Designing a minibinder against a response regulatory domain-containing protein

The target, a response regulatory domain-containing protein, mixes nonpolar side chains with many charged ones. The chemical problem for this 90-residue minibinder is to cover nonpolar surface without stranding a charge or a backbone hydrogen-bonding group away from water. Every effect reported here is a computed judgment of a predicted structure, and neither structures nor outcomes are measured.

Target sequence: MHERTFTPTRSCVWTAARFAAHSMPPRVLVVDDFIDSADALAAFLATSGFDTRVAYNGCDALKVANEWHPDSVVLDIAMPGVSGLAVARTLRESPGTACVPLLAYTAYETGDNYAELRAGGFDGVCAKPIDPLMVVEILTTLLAMPALRRGYYHS

Starting binder sequence: PSEEELAKEDLLAILRALRKLAEEGALLGIDQGKEMRLIVEINTENMTEKQREILEEIERLFREAAESGRFTVTRVYEDGIGTLEARFVQ

Co-folded model of the target and the binder:
């Protein structure tokens, strides 16, 4: 039994489900304690059709998630203080964010930590450095809004 | 606890079970709308034993939410797709 994956070298997605976005453009929260990295990814995503915000630590990420209601979160794991795994766990424990797609974007060595990320509630991972277009492709796949809304409205 | 807080607990239990089903590959889509409205689409064709067990848990949770009076629930199973909706009653 296999989850959906992208190429095995730089990314993996194990959640096959699609999640309805409720903002147009879809809202993506980028979380990374390295400010230049967070800003660069957020800027790229903004040019690619997303509405983006950044948070530079786990506490601020949780605050923004609860106040801004992002449609997806791209989250660095290796942050000082509140780790990305702790943020993900917290998001999964609140009904307002429990099913928001979470994508790990991290320098973690691939392969050895996928089980930990999956168990921690992530839907996929992009290992740094990666082409930001791969992040766009993954988010677009997870947030396939038109298909979900058109498919099954039965009375 | 308020009726709203109890409804949030009901919804969280459902969402956790849906995450399990998504991990097993049978969740097709989820729309978590405003006012604790939830619409779910599930692939019910050729389900594995594990997927069926999780679906039974999900159905129980929806039924319990409806019986509490906090949610109106609808279920439609058609053409290999289960569509479930929960809507908070205020």
């Amino acid at each position: 039994m296999h989850e959906r994956t992208f190429t095995p070298t730089r990314s993996c997605v194990w959640t096959a489900a699609r999640f309805a976005a409720h903002s147009m453009p879809p809202r993506v929260l980028v979380v990374d304690d390295f400010i230049d990295s967070a800003d660069a990814l957020a800027a790229f995503l903004a040019t690619s059709g997303f509405d983006t915000r950044v948070a530079y630590n786990g506490c601020d990420a949780l605050k923004v998630a609860n106040e801004w209601h992002p449609d997806s979160v791209v989250l660095d794991i290796a942050m000082p203080g509140v780790s990305g795994l702790a943020v993900a766990r917290t998001l999964r424990e609140s009904p307002g964010t429990a099913c928001v797609p979470l994508l790990a974007y991290t320098a973690y060595e691939t392969g050895d930590n996928y089980a930990e990320l999956r168990a921690g509630g992530f839907d996929g991972v992009c290992a740094k450095p990666i082409d930001p277009l791969m992040v766009v492709e993954i988010l677009t796949t997870l947030l396939a809004m038109p298909a979900l809304r058109r498919g099954y409205y039965h009375s | 606890p308020s009726e709203e807080e109890l409804a949030k607990e009901d919804l969280l239990a459902i969402l956790r079970a849906l995450r399990k089903l998504a991990e097993e590959g049978a969740l097709l889509g989820i729309d978590q709308g405003k006012e604790m409205r939830l619409i779910v689409e599930i692939n019910t064709e050729n389900m594995t034993e594990k997927q069926r067990e999780i679906l039974e848990e999900i159905e129980r949770l929806f039924r319990e939410a409806a019986e509490s009076g906090r949610f109106t629930v609808t279920r439609v199973y058609e053409d290999g797709i289960g569509t479930l909706e929960a809507r908070f009653v205020q």

All mutations are in the binder, and each variant is made from and compared with the best design so far.

Variant 1. Leu15Ala/Arg16Glu/Glu23Asp/Leu27Ile alters the first helix and the following loop. Leu15 rests on target Pro95, Ala98 and Cys99, Arg16 grazes target Glu93, Glu23 has a backbone hydrogen bond involving target Arg118, and Leu27 touches target Ala17. Given these mutations, the binder is predicted to bind far worse, and they are dropped. No reliable pose emerges. Lost nonpolar bulk or a new acid near target Glu93 could be responsible, but the effects cannot be separated.

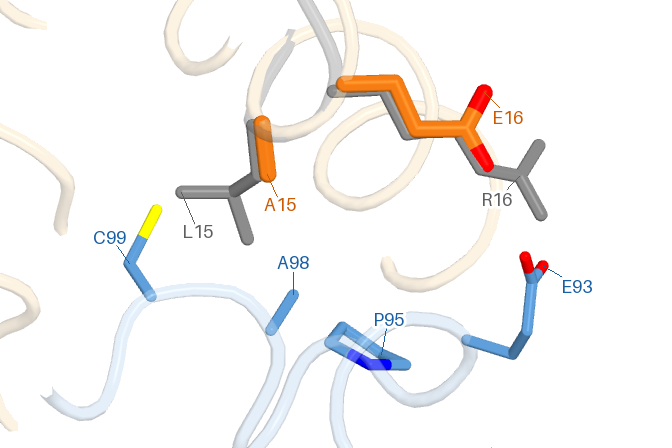
Leu15Ala and Arg16Glu are overlaid on the earlier pose near target Glu93, Pro95, Ala98 and Cys99, with old side chains gray, new ones orange and target residues blue. Each close-up shows one of several predicted models, with close polar atoms joined by dashes; some don't hold up in repeat predictions, and the text doesn't count them.

Variant 2. Leu12Phe/Arg19Tyr/Leu28Phe/Ile30Gln spans the first helix, loop and first strand. Leu12 touches target Glu93, and Arg19 forms a salt bridge with target Asp123. Leu28 and Ile30 pair with the backbone of target Arg18, and Ile30 also lies against target Phe19 and Cys99. From what the model says, this set likely diminishes binding sharply, so the starting design stays. The binder has no dependable placement, perhaps because it loses both a salt bridge and nonpolar packing.

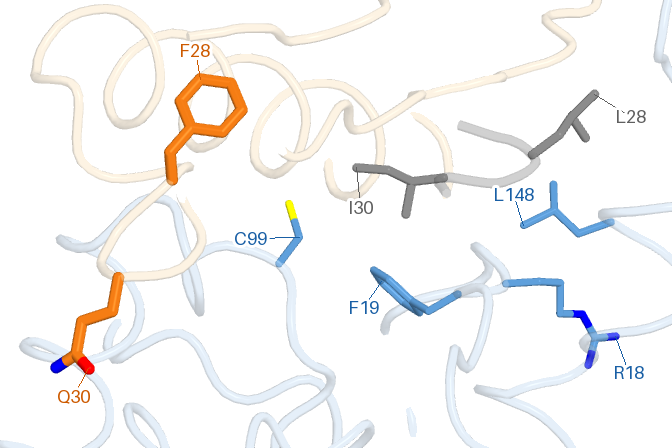
Ile30Gln and Leu28Phe are overlaid on the earlier pose near target Arg18, Phe19, Cys99 and Leu148.

Variant 3. Gly29Trp puts a large ring on the first strand, where glycine only brushes target Arg18 and Leu148. If it is made, binding is expected to be better, and the mutation is kept. Trp29 packs against target Arg118, Phe122, Asp123, Gly124 and Val125, and the binder now occupies a different site. The indole probably anchors this pose by covering both side chains and backbone.

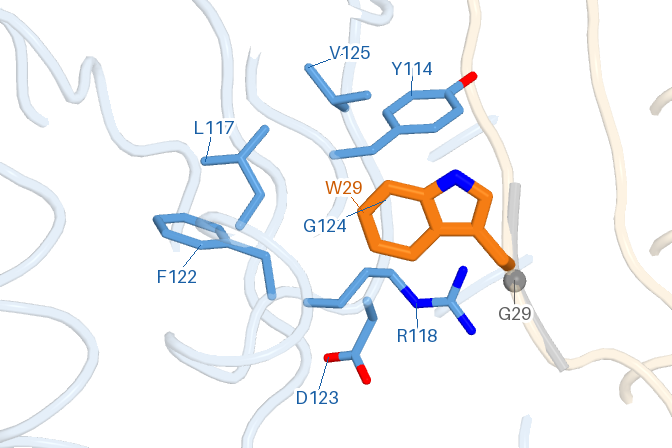
Gly29Trp is shown with the old binder overlaid on the new pose, near target Tyr114, Arg118, Phe122 and Val125.

Variant 4. Leu12Phe enlarges a helix residue that now lies on target Leu133, Met134 and Glu137. Predicted affinity comes out about level, and leucine stays. Phe12 touches the same residues, while the pose shifts and binder Ala22 reaches target Ala144. This patch seems to accept either nonpolar side chain.

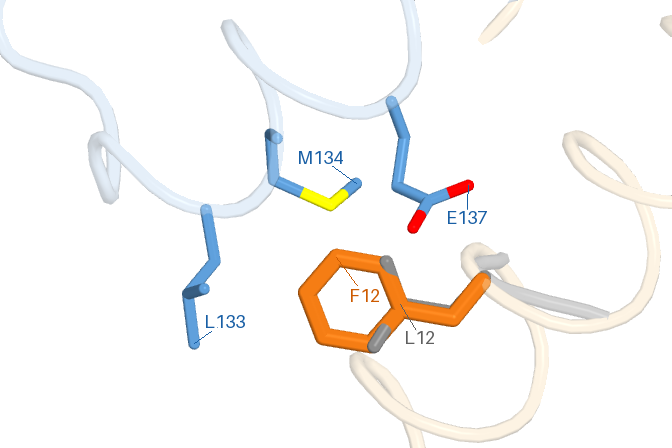
Leu12Phe is shown with target Leu133, Met134 and Glu137.

Variant 5. Asp31Leu replaces a first-strand acid that rests on target Val125. Under this mutation, the interface is predicted to become stronger, and it carries forward. In a shifted pose, Leu31 contacts target Tyr114 as well as Val125. A hydrocarbon probably suits these neighbors better than a carboxylate, which is costly to remove from water.

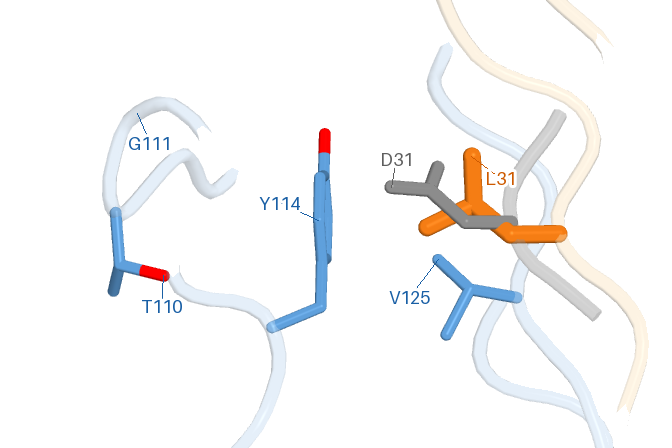
Asp31Leu is shown with target Thr110, Gly111, Tyr114 and Val125.

Variant 6. Leu28Pro/Lys34Ala/Glu35Asn/Met36Gln changes both ends of the first strand. Leu28 lightly touches target Phe6 and Met145, Lys34 forms a salt bridge with target Glu109, and Glu35 and Met36 make no lasting contact. With this set, the binder is predicted to bind better, and all four are kept. The pose shifts, Pro28 settles on target Thr141, and Ala34 gives up the salt bridge. Binder Leu27 gains target Leu142 and Met145, and Lys8 gains target Met134, while Gln32 loses target Cys126 and Ile138. Proline may stiffen the loop usefully, but no single mutation can be credited.

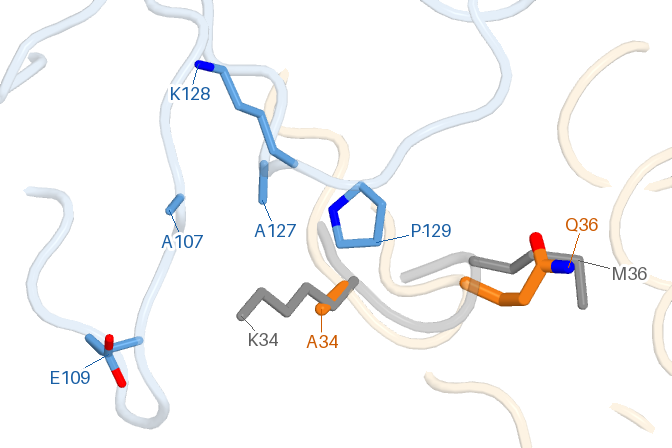
Lys34Ala and Met36Gln are shown with target Glu109, Ala127, Lys128 and Pro129.

Variant 7. Arg19Lys keeps the charge of a helix residue lying across target Thr140 and Thr141. The model predicts that it greatly diminishes binding, so arginine stays. Lys19 touches the same threonines, and in the shifted pose binder Arg37 even gains a hydrogen bond to target Tyr114. The contacts do not explain the loss.

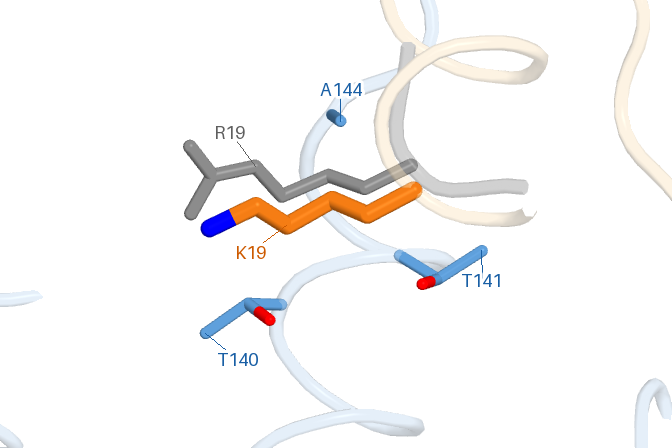
Arg19Lys is shown with target Thr140, Thr141 and Ala144.

Variant 8. Gly33Asn adds a polar side chain to the first strand, where glycine skims target Ala127. If this change is made, binding is expected to be far poorer, and it is discarded. Asn33 finds no stable partner, and the pose moves. Binder Trp29 and Ile39 lose target Tyr114, and Leu15 loses target Ile138. Asparagine may be too bulky or polar for this stretch of strand.

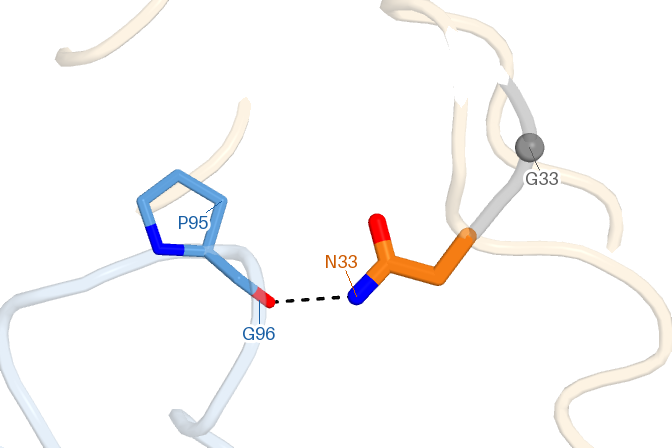
Gly33Asn is shown with the old binder overlaid on the new pose, near target Pro95 and Gly96.

Variant 9. Glu41Arg/Glu78Asn changes the second and third strands. Glu41 forms a salt bridge with target Arg118, and Glu78 touches target Met1. Predicted affinity falls steeply, and neither mutation is kept. The model cannot place the binder with confidence. Turning a salt bridge into like-charge repulsion is the plausible cause, though Glu41Arg is not tested alone.

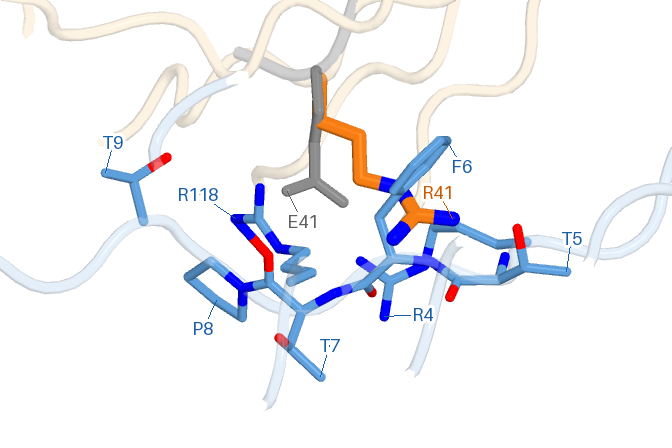
Glu41Arg is overlaid on the earlier pose near target Arg4, Phe6 and Arg118.

Variant 10. Gln32Glu adds charge to a first-strand residue that packs on target Ile130 and pairs with the backbone of target Val125 and Ala127. Under it, the interface is expected to become much weaker, and it is dropped. The pose shifts, and Glu32 trades those contacts for packing and a hydrogen bond with target Tyr114. The charge probably fits poorly in the original nonpolar setting, costing the strand pairing at this position.

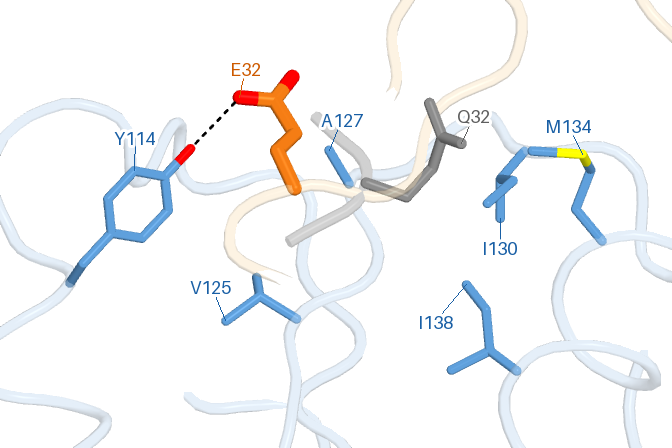
Gln32Glu is shown with target Tyr114, Val125, Ala127 and Ile130.

Variant 11. Gln32Leu/Gly33Ala changes that same glutamine and the glycine beside target Ala127. Given this pair, the binder is predicted to bind better, and both carry forward. Leu32 keeps the backbone pairing and packs on target Ile130, Met134 and Ile138, although binder Leu15 loses Ile138 as the pose adjusts. Ala33 still only skims target Ala127. Leucine's fit to the nonpolar patch is the likelier explanation, but the two mutations are not separated.

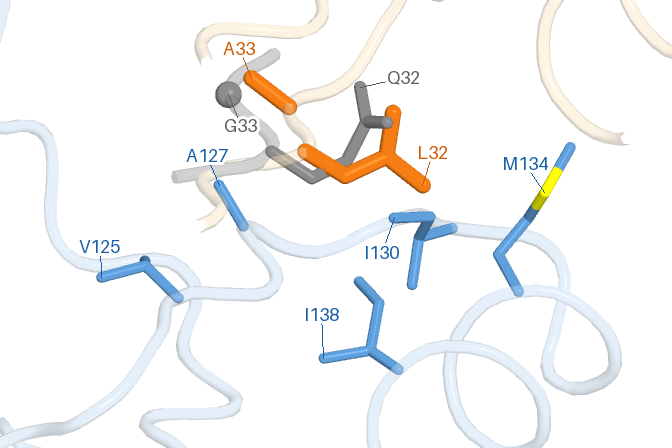
Gln32Leu and Gly33Ala are shown with target Val125, Ala127, Ile130, Met134 and Ile138.

Variant 12. Asn43Tyr changes a second-strand residue with no persistent target contact. According to the model, it likely has little effect on binding, so asparagine stays. Tyr43 also finds no partner, which probably explains the result. Elsewhere, binder Arg19 gains a salt bridge with target Glu137, without evident benefit.

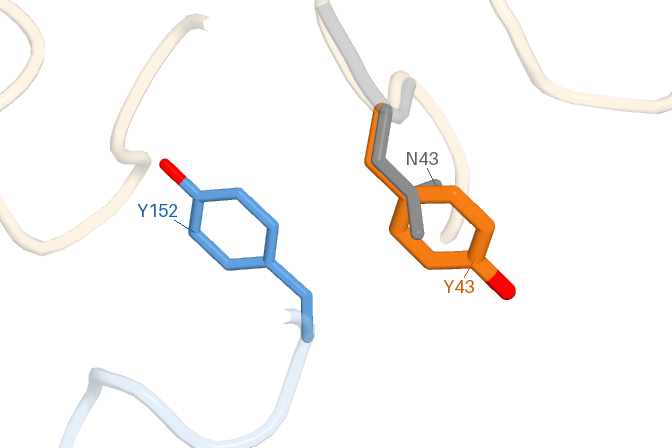
Asn43Tyr is shown with target Tyr152.

Variant 13. Leu31Ile moves the branch point of the side chain resting on target Tyr114 and Val125. If it is made, binding is expected to be comparable, and leucine is retained. Ile31 keeps both partners, suggesting that nonpolar character matters more here than exact shape.

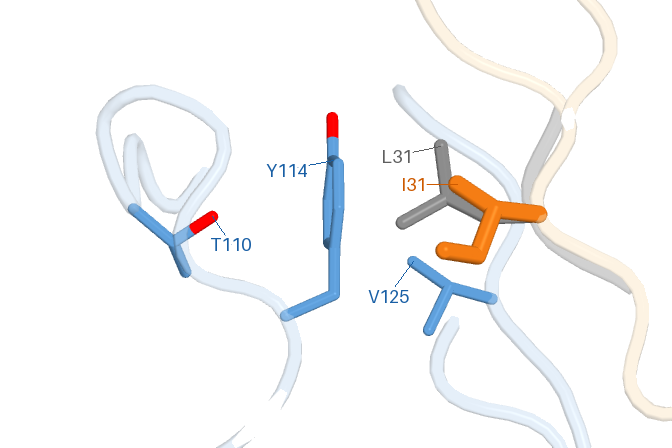
Leu31Ile is shown with target Thr110, Tyr114 and Val125.

Variant 14. Leu11Met/Leu27Thr/Pro28His/Ile39Val alters the helix, loop and second strand. Leu11 touches target Met134, Leu27 covers target Thr141, Leu142 and Met145, Pro28 meets target Thr141, and Ile39 touches target Tyr114. Predicted affinity goes down, and the set is dropped. Met11 keeps its partner and His28 adds target Met145, but Thr27 reaches only target Pro146 and Val39 loses contact. Reduced nonpolar coverage at binder positions 27 and 39 may be the cause, though neither is isolated.

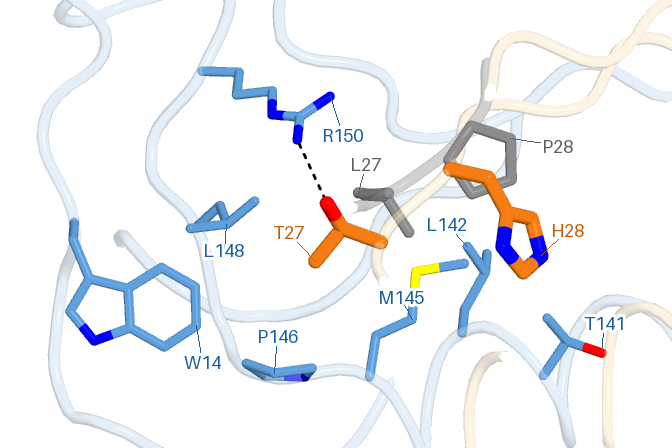
Leu27Thr and Pro28His are shown with target Thr141, Leu142, Met145 and Pro146.

Variant 15. Leu18Phe enlarges a helix residue in glancing contact with target Thr141. Under it, the modelled interface becomes neither clearly stronger nor weaker, and leucine stays. Phe18 makes the same faint contact, so the position probably lies too far from the target to use the extra bulk.

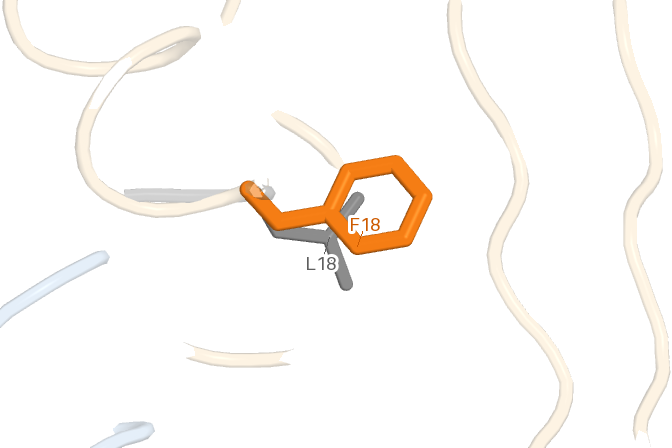
Leu18Phe is shown, with no target residue close enough to be drawn.

Variant 16. Leu31Ile/Ala34Thr places two beta-branched residues in the first strand. Leu31 lies on target Tyr114 and Val125, while Ala34 now pairs with the backbone of target Ala127 and touches Pro129. With both mutations, the binder is predicted to bind much as before, and neither is kept. The pose shifts, Ile31 loses target Val125, and Thr34 retains only light contacts. Binder Leu15 gains target Met134 and Ile138, which may offset these losses.

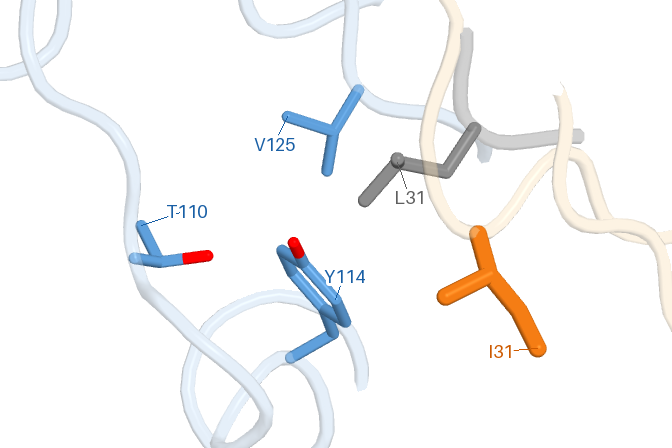
Leu31Ile is shown with target Thr110, Tyr114 and Val125.

Variant 17. Asp79Asn neutralizes a loop residue that just reaches target Arg4. From what the model says, it likely leaves binding about unchanged, and aspartate stays. Asn79 has no regular contact, so the original encounter probably contributes little.

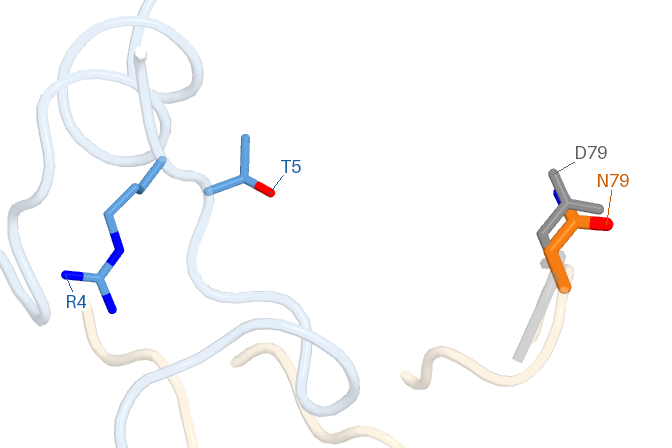
Asp79Asn is shown with target Arg4 and Thr5.

The best design overall is variant 11, which carries Leu28Pro/Gly29Trp/Asp31Leu/Gln32Leu/Gly33Ala/Lys34Ala/Glu35Asn/Met36Gln. It is predicted to bind far better than the starting design, and its modelled interface is confident.

Final binder sequence: PSEEELAKEDLLAILRALRKLAEEGALPWILLAANQRLIVEINTENMTEKQREILEEIERLFREAAESGRFTVTRVYEDGIGTLEARFVQ

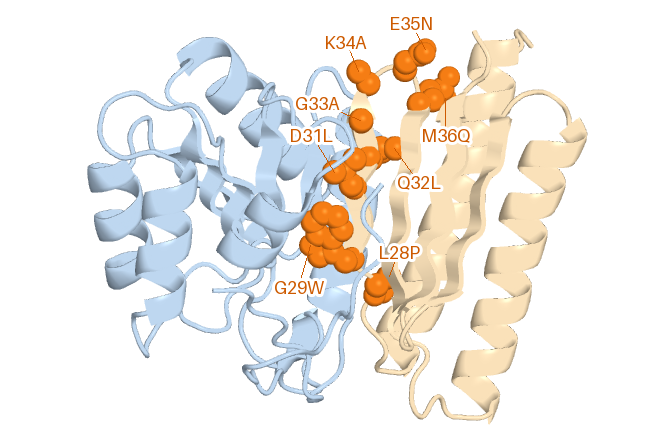
The final complex is shown with the target pale blue, the binder pale orange and side chains that differ from the start as orange spheres.

For this target, the predictions favor a binder strand that pairs with target Val125 and Ala127 through the backbone of binder positions 30, 32 and 34. They favor tryptophan at binder position 29, against target Tyr114, Arg118 and Phe122 through Val125, and leucine or isoleucine at 31, on target Tyr114 and Val125. Leucine at binder position 32 suits target Ile130, Met134 and Ile138, with a small residue beside it at 33.

Around that strand, the preferred design keeps nonpolar side chains at binder positions 11 and 12 over target Met134, at 27 on target Leu142 and Met145, and at 39 on target Tyr114. Binder Arg19 lies on target Thr140 and Thr141. Salt bridges join binder Lys8, Arg16, Arg37 and Glu41 to target Asp131, Glu137, Asp112 and Arg118, respectively, though none is tested alone.

The predictions argue against acids at binder positions 31 and 32, asparagine at 33 and lysine at 19. On the weaker evidence of combined mutations, they also discourage a positive charge at 41 and smaller side chains at 27 and 39. Added aromatic bulk at binder positions 12, 18 or 43 brings no predicted gain.